The target is the cytotoxic translational repressor of a toxin-antitoxin stability system from candidate division MSBL1.

Target sequence: MSESGPRKSVDIEVTSFFDSDAQDIADRHPEDWKRLSRALRRYERTGRGDIEKVSGTDNEIYRFKASRGLPRIFLLRAEGIEYLIGLEKRRTAYARHVLERMDDRAAEMLGVLDEEEP

Starting minibinder: QLSAYELLQRFKRKHSAIFRLFFLYLARQLGIKVRASHITDDDLRALADRFKGKGDESADESLKDVFGEEDFEDLIRE

In silico complex, binder last:
Amino acid sequence: MSESGPRKSVDIEVTSFFDSDAQDIADRHPEDWKRLSRALRRYERTGRGDIEKVSGTDNEIYRFKASRGLPRIFLLRAEGIEYLIGLEKRRTAYARHVLERMDDRAAEMLGVLDEEEP
Amino acid sequence: QLSAYELLQRFKRKHSAIFRLFFLYLARQLGIKVRASHITDDDLRALADRFKGKGDESADESLKDVFGEEDFEDLIRE
């Protein structure tokens, strides 16, 4: 989408990191997966949603909350794209070790982006 | 009338990331193993074949249920 004014939609991409986190939830909690997907679609279309920048990380990472009881989605913002880099249960989505893991994933993703040519 | 395969191809083109999440859901419901980050044309055909065995109206209802009526109707108009 080519715009000079405020953007409403969001350009989102899925990473293999997200796939690794998604398998159990998609298998065991398919209705939760459908609810997550619909909430993320709304965010993609409108730019609106319950999203917060994660504190204490080296990279520009955001946590998306589809609803109170659902797993949190981790996003890396880079070069005008939001990359789905993780999915974590509500209970642990704020734990230090999870944040560190997302930061490591972000760093690895950014390294890959630097190596790819346009 | 669009086949299930044609509908899936249109969704893939229009909604690349979100299509992958919905496709993962549908594939798991139908017992097909896929990865959301790497959905191939063969994956699309495999899912479409599963709907073919269940009838065309079943495919439309499943896709409408998953993607939502607004996104589904937008696909049909294309």
């Amino acid at each position: 989408m080519s715009e000079s004014g405020p953007r409403k939609s969001v350009d989102i991409e899925v990473t293999s990191f997200f796939d690794s986190d998604a398998q159990d939830i998609a298998d065991r909690h398919p209705e939760d997966w459908k609810r997550l997907s619909r909430a993320l679609r709304r965010y993609e279309r409108t730019g609106r949603g319950d999203i917060e920048k994660v504190s204490g990380t080296d990279n520009e990472i955001y946590r998306f909350k589809a609803s109170r009881g659902l797993p949190r989605i981790f996003l890396l913002r880079a070069e005008g794209i939001e990359y789905l880099i993780g999915l974590e249960k509500r209970r642990t989505a704020y734990a230090r070790h999870v944040l560190e893991r997302m930061d490591d994933r972000a760093a690895e993703m950014l390294g890959v982006l630097d190596e790819e040519e346009p | 009338q669009l086949s299930a395969y044609e509908l899936l191809q249109r969704f893939k083109r229009k909604h690349s990331a979100i299509f992958r999440l919905f496709f993962l859901y549908l594939a798991r419901q139908l017992g097909i193993k896929v990865r959301a980050s790497h959905i191939t044309d063969d994956d699309l055909r495999a899912l479409a074949d599963r709907f073919k065995g269940k009838g065309d109206e079943s495919a439309d209802e499943s896709l409408k249920d998953v993607f939502g009526e607004e996104d589904f109707e937008d696909l049909i108009r294309e």

However plausible, all structures and binding effects here are computed, not measured.

## Design 1: L21I/R28K

Binder L21 nestles against target F18, W33 and S37, while binder R28 forms a salt bridge with target D27. With L21I/R28K, does predicted binding drop?

Result: Yes, it drops, and the model cannot place the binder reliably. Isoleucine's branching may fit poorly here, but either replacement could be responsible.

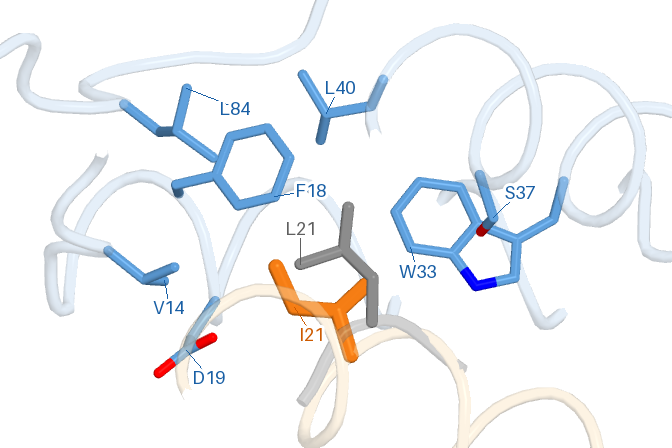
L21I near target F18, W33 and S37, with the old side chain gray, the new one orange and target residues blue. Each close-up shows one of several predicted models, with close polar atoms joined by dashes; some don't hold up in repeat predictions, and the text doesn't count them.

## Design 2: K64E/D71E

Binder K64 grazes target R38, and binder D71 pairs with target R41. Would K64E/D71E be a stronger or weaker candidate?

Result: Weaker, the prediction suggests, with no dependable binding arrangement. Acids should suit these arginines, so charge pairing alone does not explain it.

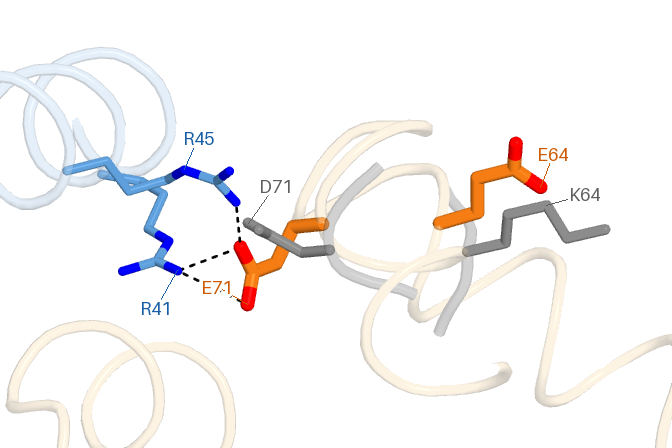
D71E and K64E, with target R41 and R45.

## Design 3: R20K/D71V

Binder R20 rests against target V14, while D71 supplies that salt bridge to target R41. Is R20K/D71V a better binder than the starting design?

Result: No, it is predicted to be poorer, and its placement is uncertain. Valine cannot form the salt bridge, a possible but untested cause.

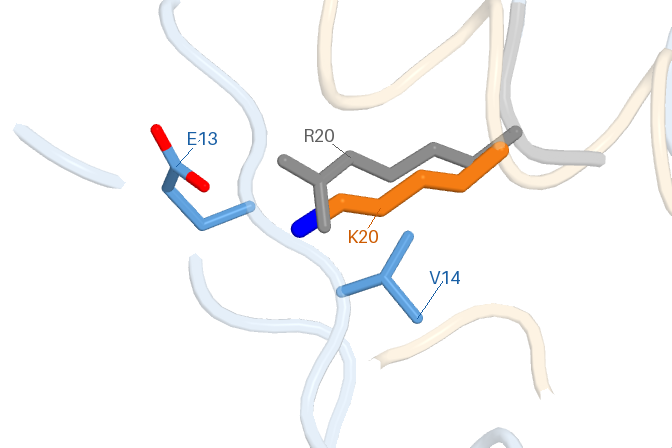
R20K beside target E13 and V14.

## Design 4: V66I

Binder V66 makes a backbone hydrogen bond to target R38. Does V66I make the binder less sticky?

Result: No, it is modelled as about equally sticky and is not adopted. The backbone bond survives, and the extra methyl group apparently adds nothing useful.

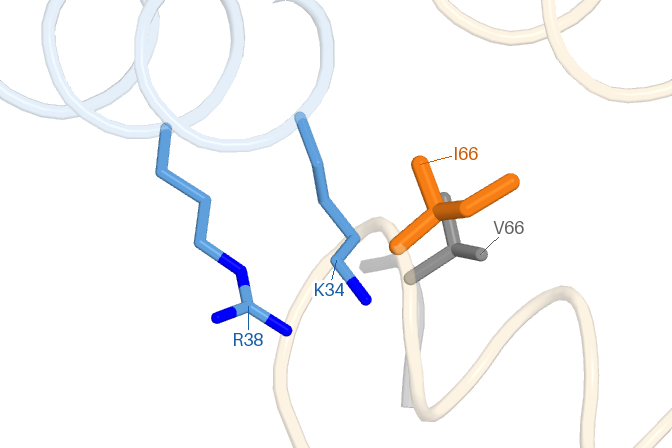
V66I near target K34 and R38.

## Design 5: D65Y/D71K

Binder D65 forms a salt bridge with target K34 and a backbone hydrogen bond with target R38; binder D71 pairs with target R41. Would discarding D65Y/D71K mean missing a better binder?

Result: No, predicted binding declines, and no convincing complex emerges. Removing both acids and adding a positive charge probably suits this basic surface poorly.

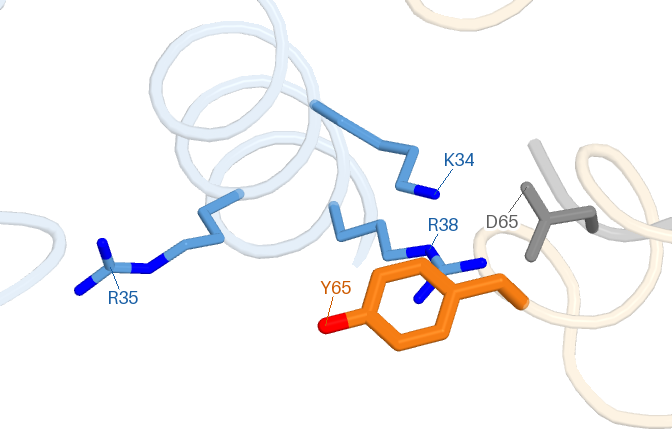
D65Y laid onto the earlier design's pose, with target K34, R35 and R38.

## Design 6: Y25R

Binder Y25 lies against target P30, W33 and K34 and hydrogen-bonds to target E31. Does binding fall with Y25R?

Result: Yes, it is predicted to fall, leaving the binder's position unclear. Arginine could pair with E31, but likely cannot replace the ring's broad packing.

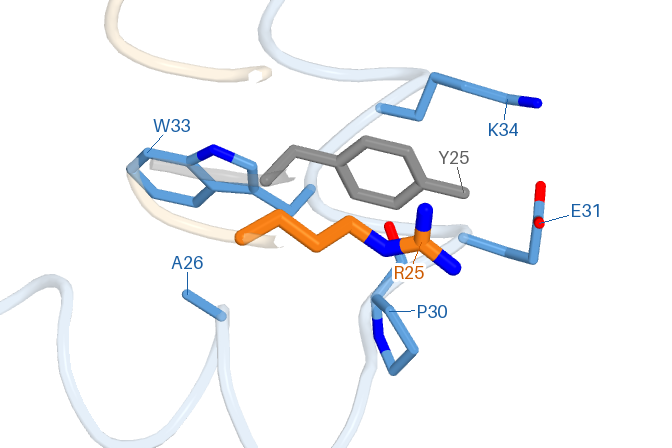
Y25R laid onto the earlier design's pose, with target P30, E31, W33 and K34.

## Design 7: H15E/I18K

Binder H15 leans on and hydrogen-bonds to target R41, while binder I18 contacts target L40, R41 and E44. Is H15E/I18K a stronger or weaker candidate?

Result: Far weaker, the model predicts, and it finds no trustworthy arrangement. Putting charge against L40 may be costly, though losing histidine could also matter.

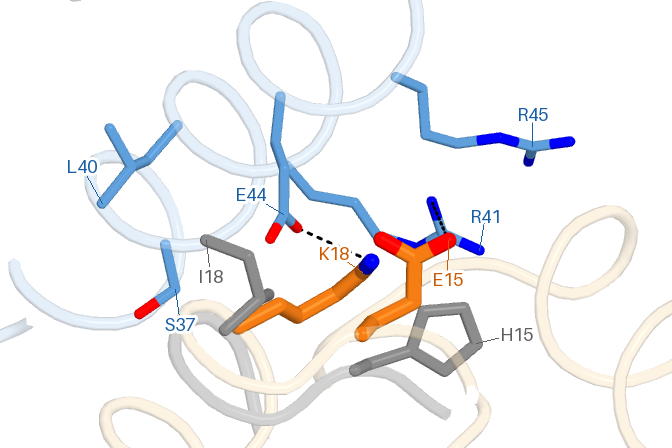
I18K and H15E near target L40, R41, E44 and R45.

## Design 8: R28S

Binder R28, in the second helix, pairs with target D27. Does R28S improve on the best design so far, still the starting one?

Result: Yes, it is predicted to bind better and is carried forward. Serine trades the salt bridge for a hydrogen bond to target A26's backbone. A short polar side chain may fit more comfortably than a long, flexible one.

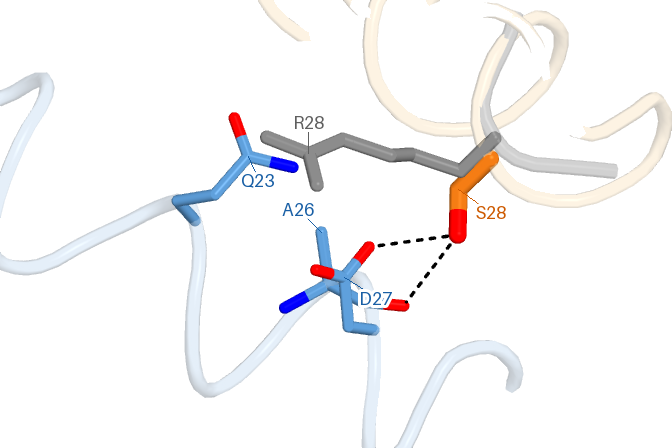
R28S with target Q23, A26 and D27.

## Design 9: I18M/A36L

Binder I18 sits against target L40, R41 and E44, while binder A36, in a loop, only brushes target D19. Does I18M/A36L make the binder less sticky?

Result: No, it is modelled as far stickier, and both replacements stay. M18 meets target S37, L40 and R41, while L36 reaches target F18 and D19. Fuller hydrophobic packing probably helps, though the credit cannot be divided.

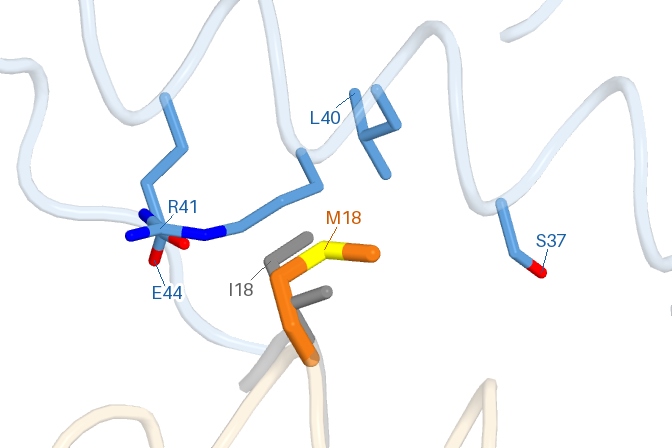
I18M with target S37, L40, R41 and E44.

## Design 10: S37M/H38N

Binder S37 now only skims target D19, and binder H38 has no lasting target contact. Would skipping S37M/H38N mean missing a better binder?

Result: Yes, predicted binding improves, making this the best design so far. M37 covers target V14, T15, S16 and D19, with a backbone hydrogen bond to D19. Binder R35 gains a salt bridge to D19, and binder L36 reaches V14. N38 makes no steady contact, so methionine is the likelier contributor, though it is not tested alone.

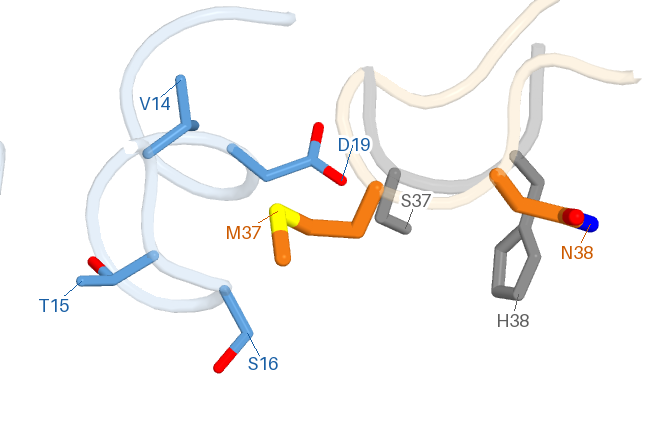
S37M and H38N, with target V14, T15, S16 and D19.

## Design 11: R35N/D49E

Binder R35 lies along target D19 and Q23, pairing with D19's charge; binder D49 has no steady target contact. With R35N/D49E, does binding drop?

Result: Yes, the prediction shows a drop. N35 hardly reaches D19, binder L36 and M37 lose their backbone bonds to it, and L36 leaves target F18. E49 makes no lasting contact, so losing an arginine that anchors the loop seems the likelier cause.

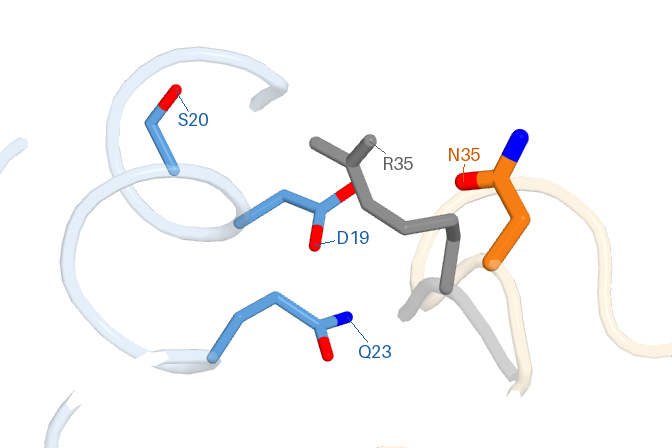
R35N with target D19, S20 and Q23.

## Design 12: H15Y/V66I

Binder H15 hydrogen-bonds to target R41, while binder V66 now just grazes target R38. Would H15Y/V66I be stronger or weaker?

Result: Much weaker, by prediction. Y15 rests on R41 without the hydrogen bond, and I66 only brushes target K34 and R38. Binder M18 shifts from target S37 toward I12 and E44, and binder L21 loses target F18, suggesting disturbed packing nearby.

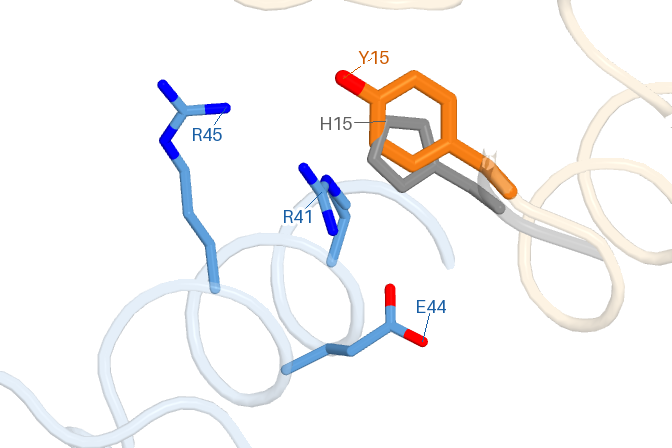
H15Y with target R41, E44 and R45.

## Design 13: F22Q/K33L

Binder F22 covers target S37, R38 and R41, while binder K33 lightly touches target D27. Does F22Q/K33L beat the best design so far?

Result: No, it is predicted to be far poorer. Q22 makes only glancing contact, L33 has no steady partner, and binder M18 and L21 both lose target S37. The missing aromatic surface probably matters most, although K33L may contribute.

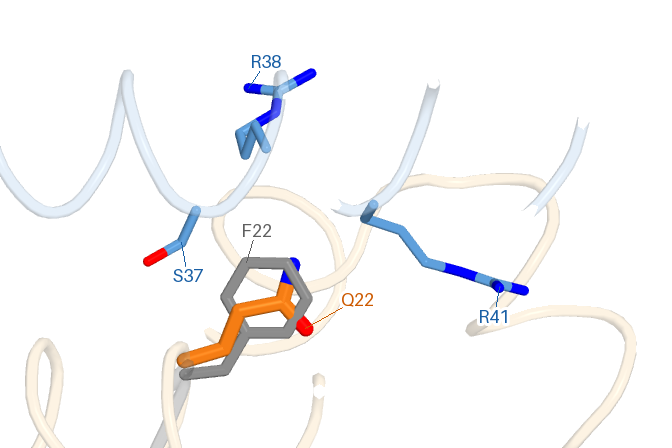
F22Q with target S37, R38 and R41.

## Design 14: R35N/D65E

Binder R35 and D65 form salt bridges with target D19 and K34, respectively. Is the R35N/D65E binder less sticky?

Result: Yes, it is modelled as less sticky. E65 keeps its salt bridge, but N35 scarcely touches D19, and the loop again loses its backbone bonds there. The repeated pattern points toward R35N without isolating it.

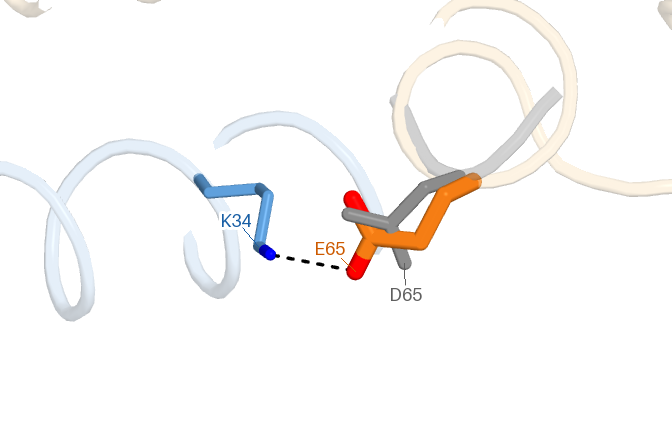
D65E beside target K34.

## Design 15: H15Y

Binder H15 both packs against and hydrogen-bonds to target R41. Would passing over H15Y alone mean missing a better binder?

Result: No, predicted binding declines, though less than with V66I added. The hydrogen bond disappears, and binder M18 again slips off target S37. Tyrosine's longer side chain probably cannot match histidine's bonding geometry.

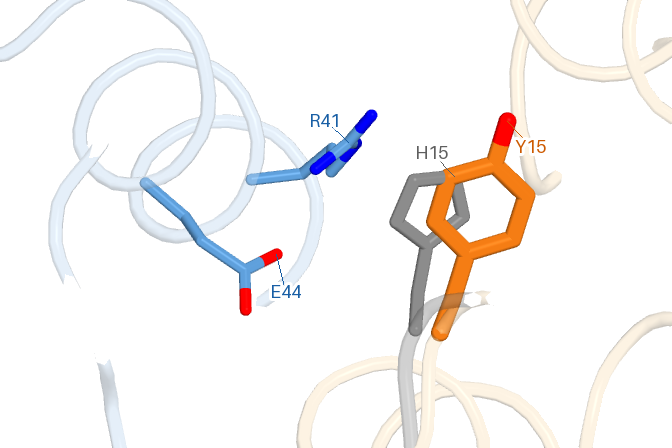
H15Y beside target R41 and E44.

## Design 16: R20K

Binder R20 still rests on target V14. Does binding fall with R20K alone?

Result: No, predicted binding holds about steady, and R20 stays. Lysine keeps the contact, presumably because either long carbon chain serves. This hints that D71V drove the loss in design 3, although the surrounding sequence has since changed.

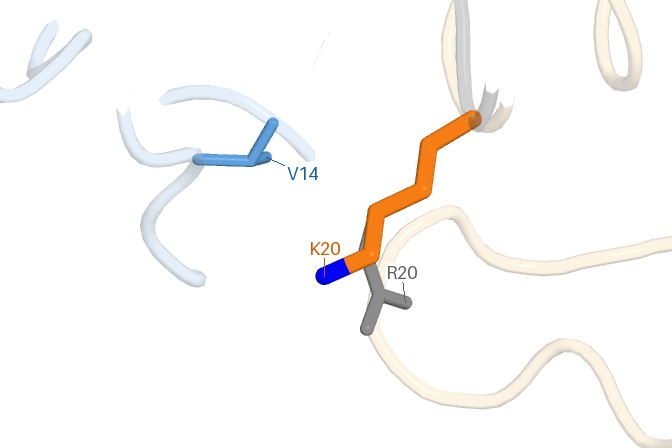
R20K against target V14.

## Design 17: V66I

Binder V66 sits at the fringe of target R38. In the current binder, is V66I a stronger or weaker candidate?

Result: Weaker, the model suggests. I66 only skims target K34 and R38, while binder H15 loses its hydrogen bond to target R41. Since V66I is neutral in design 4, its cost seems indirect and dependent on the surrounding sequence.

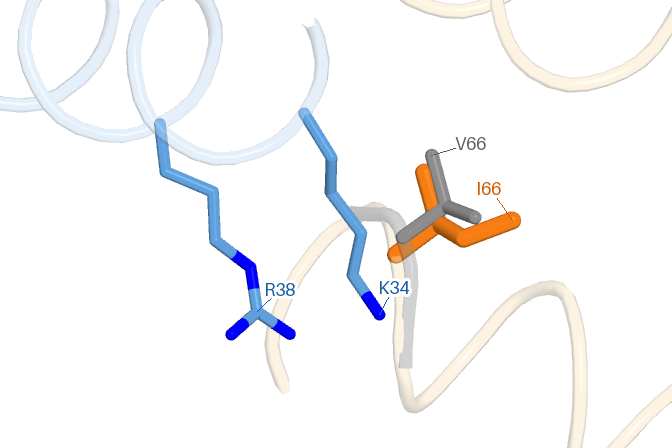
V66I beside target K34 and R38.

## What the predictions favor

The best overall is design 10, carrying I18M/R28S/A36L/S37M/H38N. It has a confidently modelled interface and is predicted to bind far better than the start.

Final sequence: QLSAYELLQRFKRKHSAMFRLFFLYLASQLGIKVRLMNITDDDLRALADRFKGKGDESADESLKDVFGEEDFEDLIRE

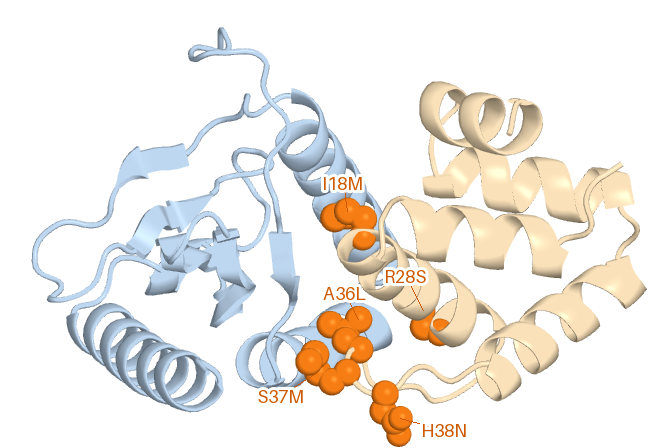
The final complex, with the target pale blue, the binder pale orange and side chains that differ from the start as orange spheres.

The predictions favor a hydrophobic and aromatic helix face: binder M18, L21, F22 and Y25 over the target surface around W33, S37, L40 and R41. Binder H15 adds a hydrogen bond to R41. Binder position 28 prefers small, polar serine to arginine, while position 20 accepts arginine or lysine.

In the binder's loop, the models favor large nonpolar side chains at 36 and 37, against target V14, F18 and D19, with binder R35 pairing with D19. Binder acids D65, E70 and D71 complement target K34, R45 and R41, respectively.

The predictions argue against tyrosine at binder position 15, arginine at 25 and, in the improved binder, isoleucine at 66. On less certain evidence from paired replacements, they also discourage isoleucine at 21, charge at 18, and giving up F22, R35 or D71.